Researcher: The target is an MGMT family protein from Rothia terrae, and the binder is a 70-residue minibinder.

Target sequence: MDEERVEQVLQVVEQIPPGRVAIYGDIAAVVGESPRWVGRVMAEYGSNVAWWRVVNVKGQIPGHDISAKERWKAEKMLDEEGKLEMRRVRLALSNLNKPCEILGNKTL

Starting binder: MNELVKAGVEFAEEHPEKIRKFRRKERKFFIKNIKKVRAGTLDIEKLSEEEKEVLMLMLYRAYENGYYDQ

Co-folded model of the target and the binder:
């Protein structure tokens, strides 16, 4: 994978505050990639970001639903039926911004 | 892989002052090397001391995020 394109996805994921989620398609739209490619980035590189805040349109993370549910519960994102309460917690696309290019200094 | 994760957790417990927010250099190392770490093909003996610390931090962060939950 292209390291710069991966970095852009991870930076968008970092914009998602606790208690909120974004769908793969919205992240993909922000960075100019396909939702499938974003899904692969999350599967391969998601371990160091809040991976549980990136879900499909059904509020699921295929292959990780059990461990994600513990995180969703801790962030108070579940409804009374124990499902991700998408209407309340999903960030609108307008709250996600394409990352700026990284300048070459130690604090970026 | 479990042994590296244990080392990362032990590093964080021994050096709590070194646990810090993700920085760009650390992310670049992570992106470049995480596949090799999972595959067991990263040559750890060729890493600088700074790179070994970054490896420990990235493993600890994966643990902290519940990525390796049992």
């Amino acid at each position: 994978m292209d390291e710069e394109r991966v970095e852009q996805v991870l930076q968008v994921v970092e914009q998602i505050p606790p208690g909120r989620v974004a769908i793969y398609g919205d992240i993909a739209a922000v960075v100019g990639e396909s939702p499938r490619w974003v899904g692969r980035v999350m599967a391969e590189y998601g371990s160091n970001v809040a991976w549980w805040r990136v879900v499909n349109v059904k509020g699921q993370i295929p292959g990780h639903d059990i461990s994600a549910k513990e995180r969703w519960k801790a962030e108070k994102m579940l409804d009374e039926e124990g499902k991700l309460e998408m209407r309340r917690v999903r960030l609108a696309l307008s709250n996600l911004n394409k990352p700026c290019e990284i300048l070459g200094n130690k604090t970026l | 892989m479990n042994e590296l994760v244990k080392a990362g957790v032990e590093f964080a417990e021994e050096h709590p002052e070194k646990i810090r927010k993700f920085r760009r250099k650390e992310r670049k190392f992570f992106i470049k090397n995480i596949k090799k770490v999972r595959a067991g093909t990263l040559d750890i003996e060729k890493l600088s001391e700074e790179e070994k610390e970054v490896l420990m931090l990235m493993l600890y962060r994966a643990y902290e995020n519940g990525y390796y939950d049992q």

How does this design sit on the target?

Modeller: On the binder's second helix, R27 forms salt bridges with target E7 and E14, while F30, I31 and I34 gather around target Y45. The third helix and following loop bring binder R61, N65 and Y67 against the target stretch from A43 to W52. All structures and outcomes here are computed predictions, with no laboratory measurement behind them.

Researcher: The first step changes the binder by R24T and Y67F. R24 rests on target L108, while Y67 lies against target G46, S47 and W51 and hydrogen-bonds to the A43 backbone. Does the pair disrupt association?

Modeller: No, association is predicted to be promoted, and this becomes the parent sequence. T24 meets target E7 and I102 and hydrogen-bonds to the K106 backbone. F67 keeps the ring's packing without the hydroxyl bond, suggesting that bond is dispensable. This step alone cannot divide the credit.

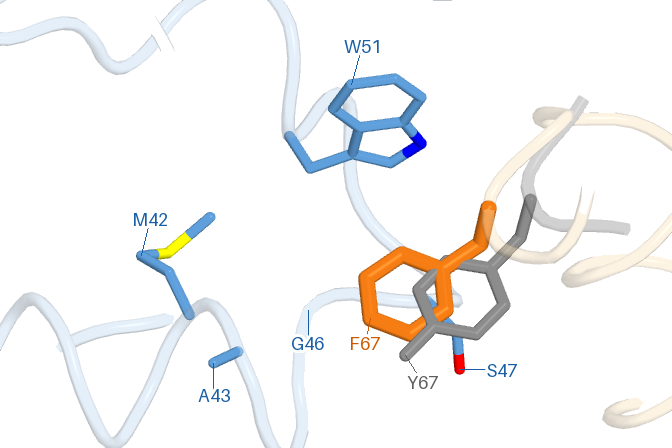
Y67F beside target A43, G46, S47 and W51, with the old side chain gray, the new one orange and target residues blue. The close-ups each come from a single predicted structure, whose polar contacts are dashed; a bond that most other predictions lack is treated as absent in the text.

Researcher: Binder N65 hydrogen-bonds to the backbone of target S47 and V49, touches W52, and bonds through its own backbone to W51 and R71. How would you classify N65H?

Modeller: Affinity-reducing in the prediction, so the parent sequence stays. Histidine retains those bonds and adds contact with target N48 and V49. The contacts don't explain the decline, though the ring may fit less comfortably than a small amide.

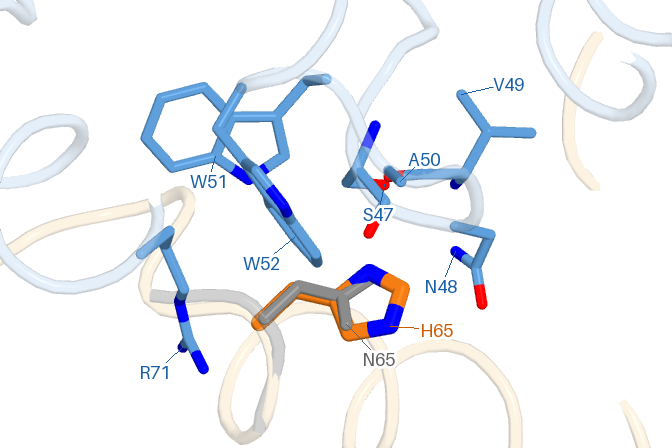
N65H among target S47, N48, V49, W51, W52 and R71.

Researcher: Binder T24 touches target E7, I102 and K106, and binder R61 leans on target N48. With T24R and R61Q, would the complex be more or less stable?

Modeller: Less stable, as modelled, and the pair is dropped. R24 only grazes the target, while Q61 keeps contact with target N48 and hydrogen-bonds to it. Binder I31 loses its packing against target E7 and L10, which may contribute, but either change could be responsible.

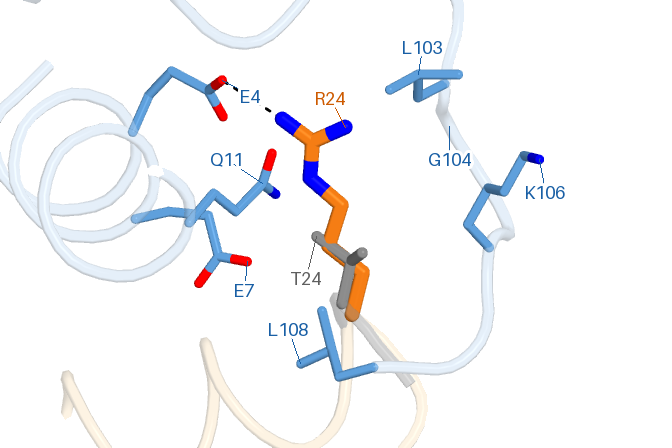
T24R with target E7, Q11, L103, G104, K106 and L108.

Researcher: Binder K32 lies against target E3, and R61 against target N48. Do K32H and R61H disrupt association?

Modeller: Yes, severe disruption is predicted, so neither is kept. H32 hydrogen-bonds to target E3, but H61 only skims target S47 and N48. Binder T24 and N65 lose their bonds to target K106 and V49, respectively. Histidine may lack the reach of arginine, although the changes aren't separated here.

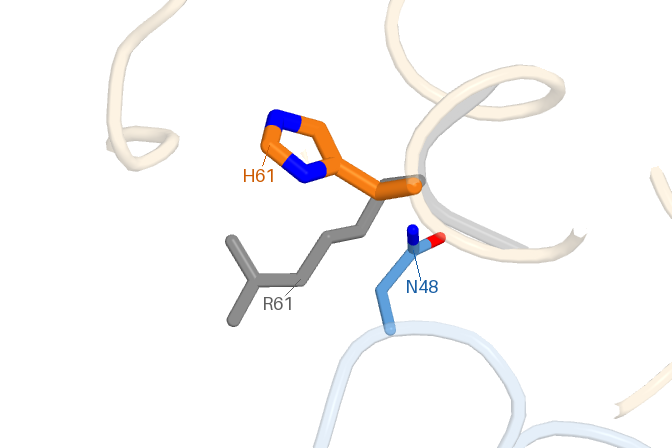
R61H next to target N48.

Researcher: Binder I31 nestles among target E3, V6, E7, L10 and Y45. Is I31Y affinity-enhancing, affinity-reducing or neutral?

Modeller: Strongly affinity-reducing, by prediction, so isoleucine stays. Tyrosine keeps most of those neighbours and hydrogen-bonds to target E7, but binder R27 leaves target L10 and binder K35 loses its salt bridge to target E44. The larger ring probably crowds a patch that suits a compact hydrophobic side chain.

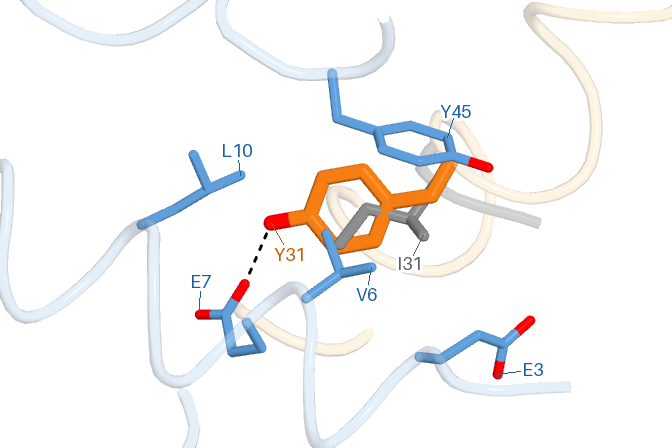
I31Y among target E3, V6, E7, L10 and Y45.

Researcher: If R61L alone replaces the arginine resting on target N48, is the complex more or less stable?

Modeller: Much less stable in the prediction, and the change is discarded. Leucine finds no lasting contact and the binder shifts. New polar contacts appear, but the backbones of binder M58 and E64 lose their bonds to target N48 and R71, respectively. Arginine seems to help seat the third helix.

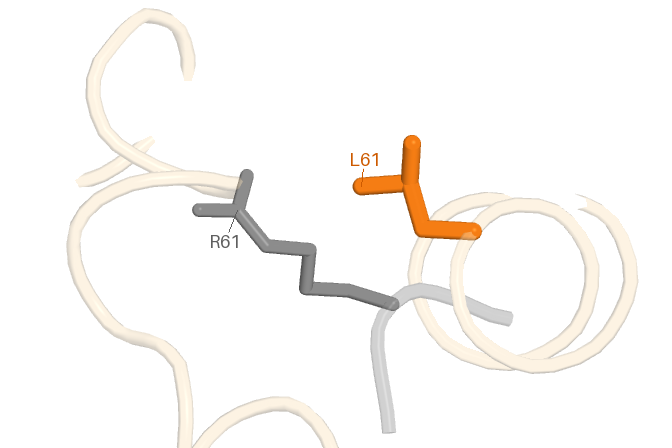
R61L with the old binder laid onto the new pose and no target residue near enough to draw.

Researcher: Binder R27 pairs with target E7 and E14 and touches L10 and L108, while binder I34 sits against target Y45. Do R27K and I34K disrupt association?

Modeller: Yes, the predicted disruption is large, and the parent sequence stands. The variant cannot be placed reliably, so its contacts are unknown. Lysine may not bridge the glutamates as arginine's broad charged group does, or a charge beside target Y45 may be unwelcome.

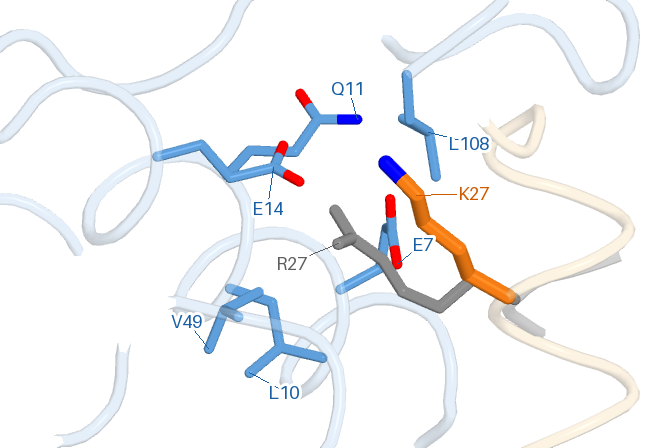
R27K laid onto the parent's pose, near target E7, L10, E14 and L108.

Researcher: Binder F30 brushes target S47 and N48, I34 meets target Y45, G66 grazes target W51, S67 and R71, and F67 covers target G46, S47 and W51. How do F30P, I34H, G66S and F67I classify together?

Modeller: As sharply reducing predicted affinity, so none carries forward. No dependable arrangement emerges. Proline could distort the second helix, since it cannot donate a backbone hydrogen bond, but no single change can be blamed.

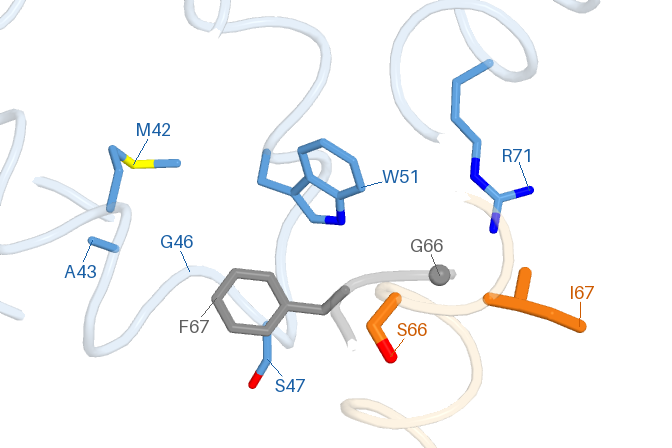
F67I and G66S laid onto the parent's pose, near target G46, S47, W51 and R71.

Researcher: Take F67I by itself, replacing the ring against target G46, S47 and W51. Is the complex more or less stable?

Modeller: Far less stable, as computed, so phenylalanine remains. Isoleucine reaches target S47 and W51 but not G46, and binder T24 loses a bond to target K106. A flat ring probably covers the surface at this glycine better than a branched side chain can.

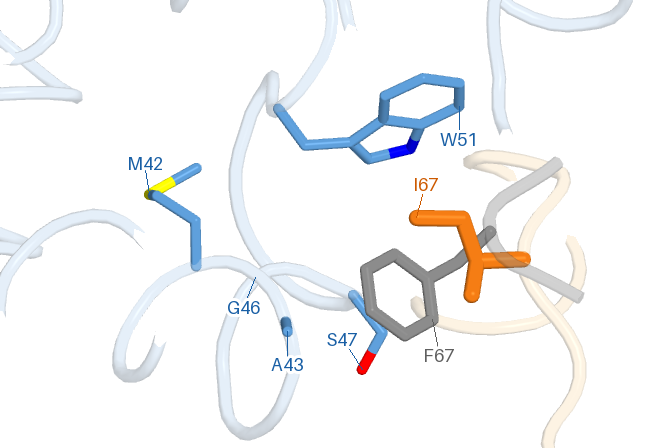
F67I beside target M42, A43, G46, S47 and W51.

Researcher: Binder F22 shares a backbone hydrogen bond with target L108, T24 bonds to target K106, and N65 and F67 both engage target S47 and W51. Do F22M, T24Y, N65Q and F67S disrupt association?

Modeller: Yes, heavily, according to the prediction, and all are set aside. The binder's position is too uncertain to read contacts from. Serine removes the ring and glutamine lengthens the amide's reach, so both are plausible causes, though neither is isolated.

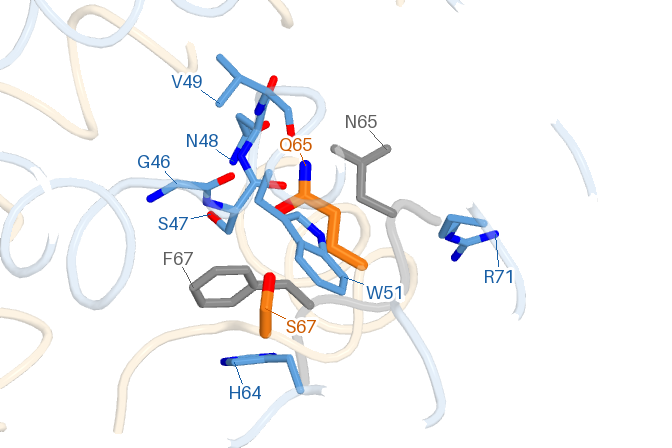
N65Q and F67S laid onto the parent's pose, near target G46, S47, V49, W51 and R71.

Researcher: Binder R23 rests against target N105. Which class does R23S fall into?

Modeller: It is expected to be strongly affinity-reducing, so arginine is retained. Serine has no steady partner. Binder T24 trades a bond to target K106 for one to Q11, while binder R27 loses target L10 and binder N65 loses its bond to target V49. The long side chain may help steady the wider interface.

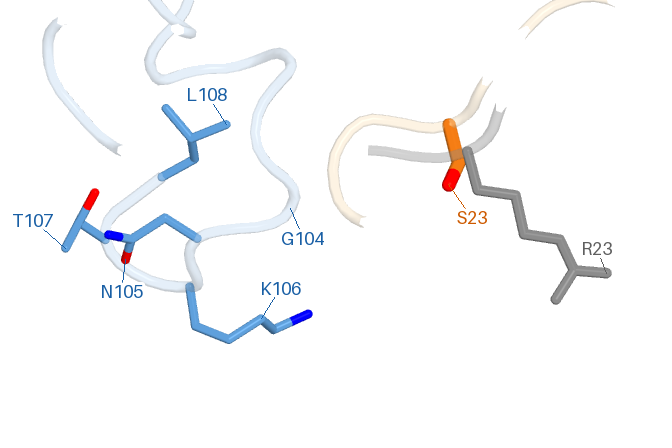
R23S near target G104, N105, K106, T107 and L108.

Researcher: Binder R23 touches target N105, I34 target Y45, A62 target S47, and F67 target G46, S47 and W51. What do R23V, I34V, A62T and F67H do to the complex's stability?

Modeller: They lower it in the model, and the parent sequence is unchanged. V34 still meets target Y45, but V23 has no lasting contact, and T62 and H67 merely brush target S47 and W51, respectively. The binder shifts, with its E26 and R27 now bonding to target N48, perhaps partly offsetting the lost packing.

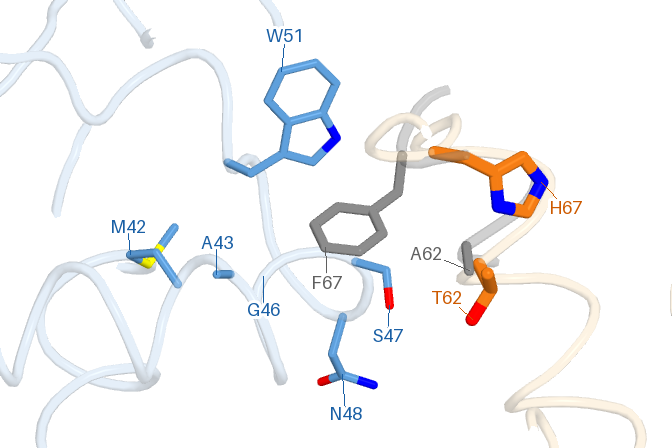
F67H and A62T with target G46, S47, N48 and W51.

Researcher: Binder T24 contacts target E7 and I102 and bonds to the K106 backbone. Does T24R alone disrupt association?

Modeller: No, predicted association improves, making this the parent sequence. R24 only grazes target L103, so the contacts don't explain the gain. The design now differs from the start by Y67F alone, which shows that change is favorable by itself. The result also points to R61Q as the liability in its earlier pairing with T24R.

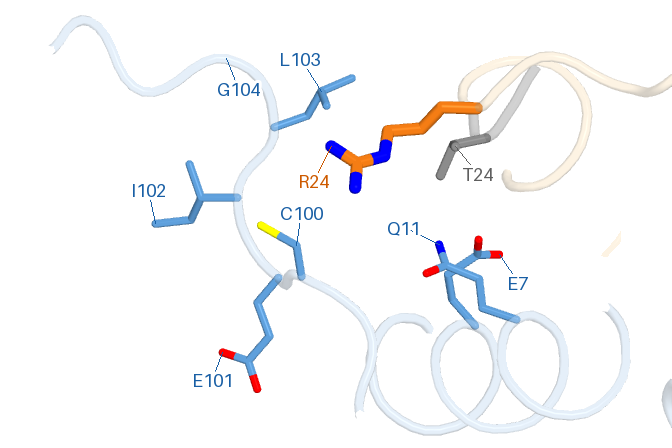
T24R near target E7, Q11, I102, L103 and G104.

Researcher: In this parent sequence, F30 lies against target Y45 and N48, and A62 lightly touches target S47 and N48. How would you classify F30K with A62I?

Modeller: Greatly affinity-reducing, as modelled, and neither is adopted. There is no trustworthy placement to inspect. Losing the ring beside target Y45 could be costly, as could adding bulk where the alanine sits.

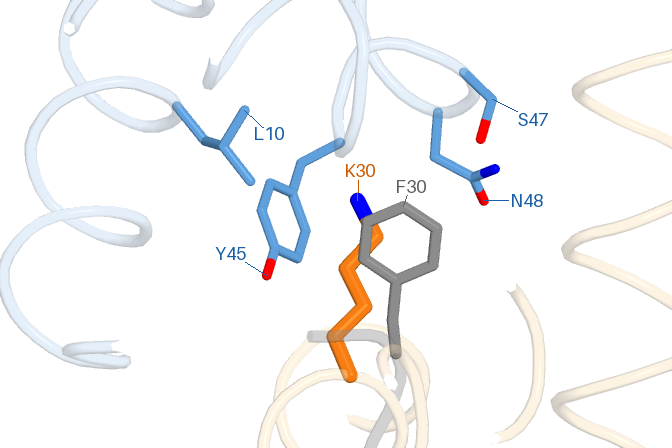
F30K laid onto the parent's pose, near target L10, Y45, S47 and N48.

Researcher: If A62W alone replaces that alanine near target S47 and N48, is the complex more or less stable?

Modeller: Much less stable by prediction, so alanine stays. Tryptophan presses against target S47, while binder Q70 loses contact with target H64. The bulky ring may keep the end of the binder from settling against the target.

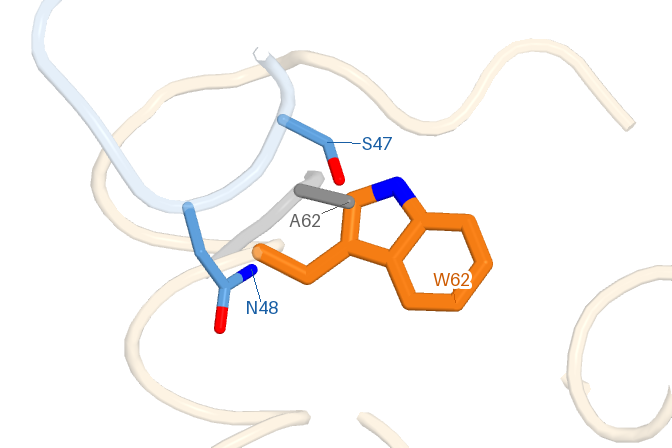
A62W beside target S47 and N48.

Researcher: Binder R61 still leans on target N48. Does R61I disrupt association?

Modeller: Yes, strong disruption is predicted, and arginine stays. Isoleucine also touches target N48, so the contacts don't account for it. Since variants with glutamine, histidine and leucine here also fall behind, arginine's combination of length and charge probably matters.

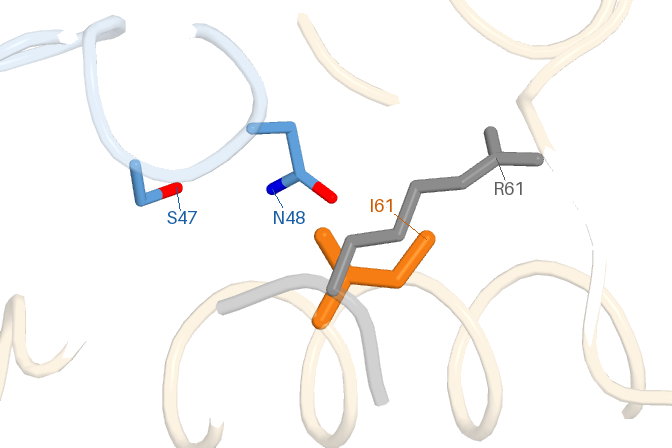
R61I beside target S47 and N48.

Researcher: Binder R24 grazes target L103, F30 meets target Y45 and N48, K35 forms a salt bridge with target E44, and Y63 has no steady target contact. How do R24T, F30H, K35Y and Y63K classify together?

Modeller: Affinity-enhancing in the prediction, and all enter the parent sequence. H30 preserves the ring contacts and adds a hydrogen bond to target S47. Y35 bonds to target E44 and lies against E44 and Y45. T24 brushes target K106, and K63 has no steady partner. Binder R23 now engages target E14 and N48, while binder R38 and M58 lose their bonds to target E44 and N48, respectively. Rings that both pack and hydrogen-bond may suit this partly polar surface, but no change is isolated.

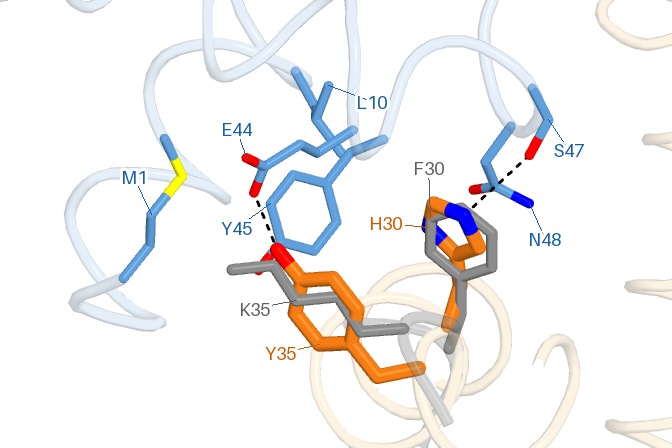
F30H and K35Y with target L10, E44, Y45, S47 and N48.

Researcher: Which design comes out best overall?

Modeller: That one, carrying R24T, F30H, K35Y, Y63K and Y67F relative to the start. Its predicted binding is far better than the starting design's, and its interface is modelled with confidence.

Final binder: MNELVKAGVEFAEEHPEKIRKFRTKERKFHIKNIYKVRAGTLDIEKLSEEEKEVLMLMLYRAKENGFYDQ

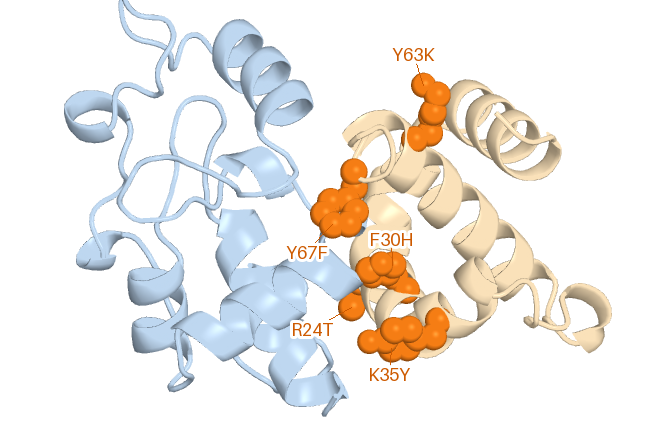
The whole final complex, with the target pale blue, the binder pale orange and side chains that differ from the start as orange spheres.

Researcher: What does this target want from a binder?

Modeller: On the binder's second helix, the predictions favor positive side chains, R23, R27 and K28, facing target E7 and E14. They favor compact hydrophobic I31 and I34 against target Y45, with I31 also reaching target V6 and L10. Polar rings at binder positions 30 and 35 fit alongside, though their support comes only from a combined step.

Further along, they favor binder R61 against target N48, a small residue at 62, asparagine at 65 to bond with the target backbone, and phenylalanine at 67 over target G46, S47 and W51. Binder position 24 accommodates arginine or threonine, with arginine ahead in the direct comparison.

The predictions argue against large rings at binder positions 31 and 62, shortening R23, replacing R61, or trading F67 for a branched or small polar side chain. An added hydrogen bond is not enough to recommend a change, as I31Y shows.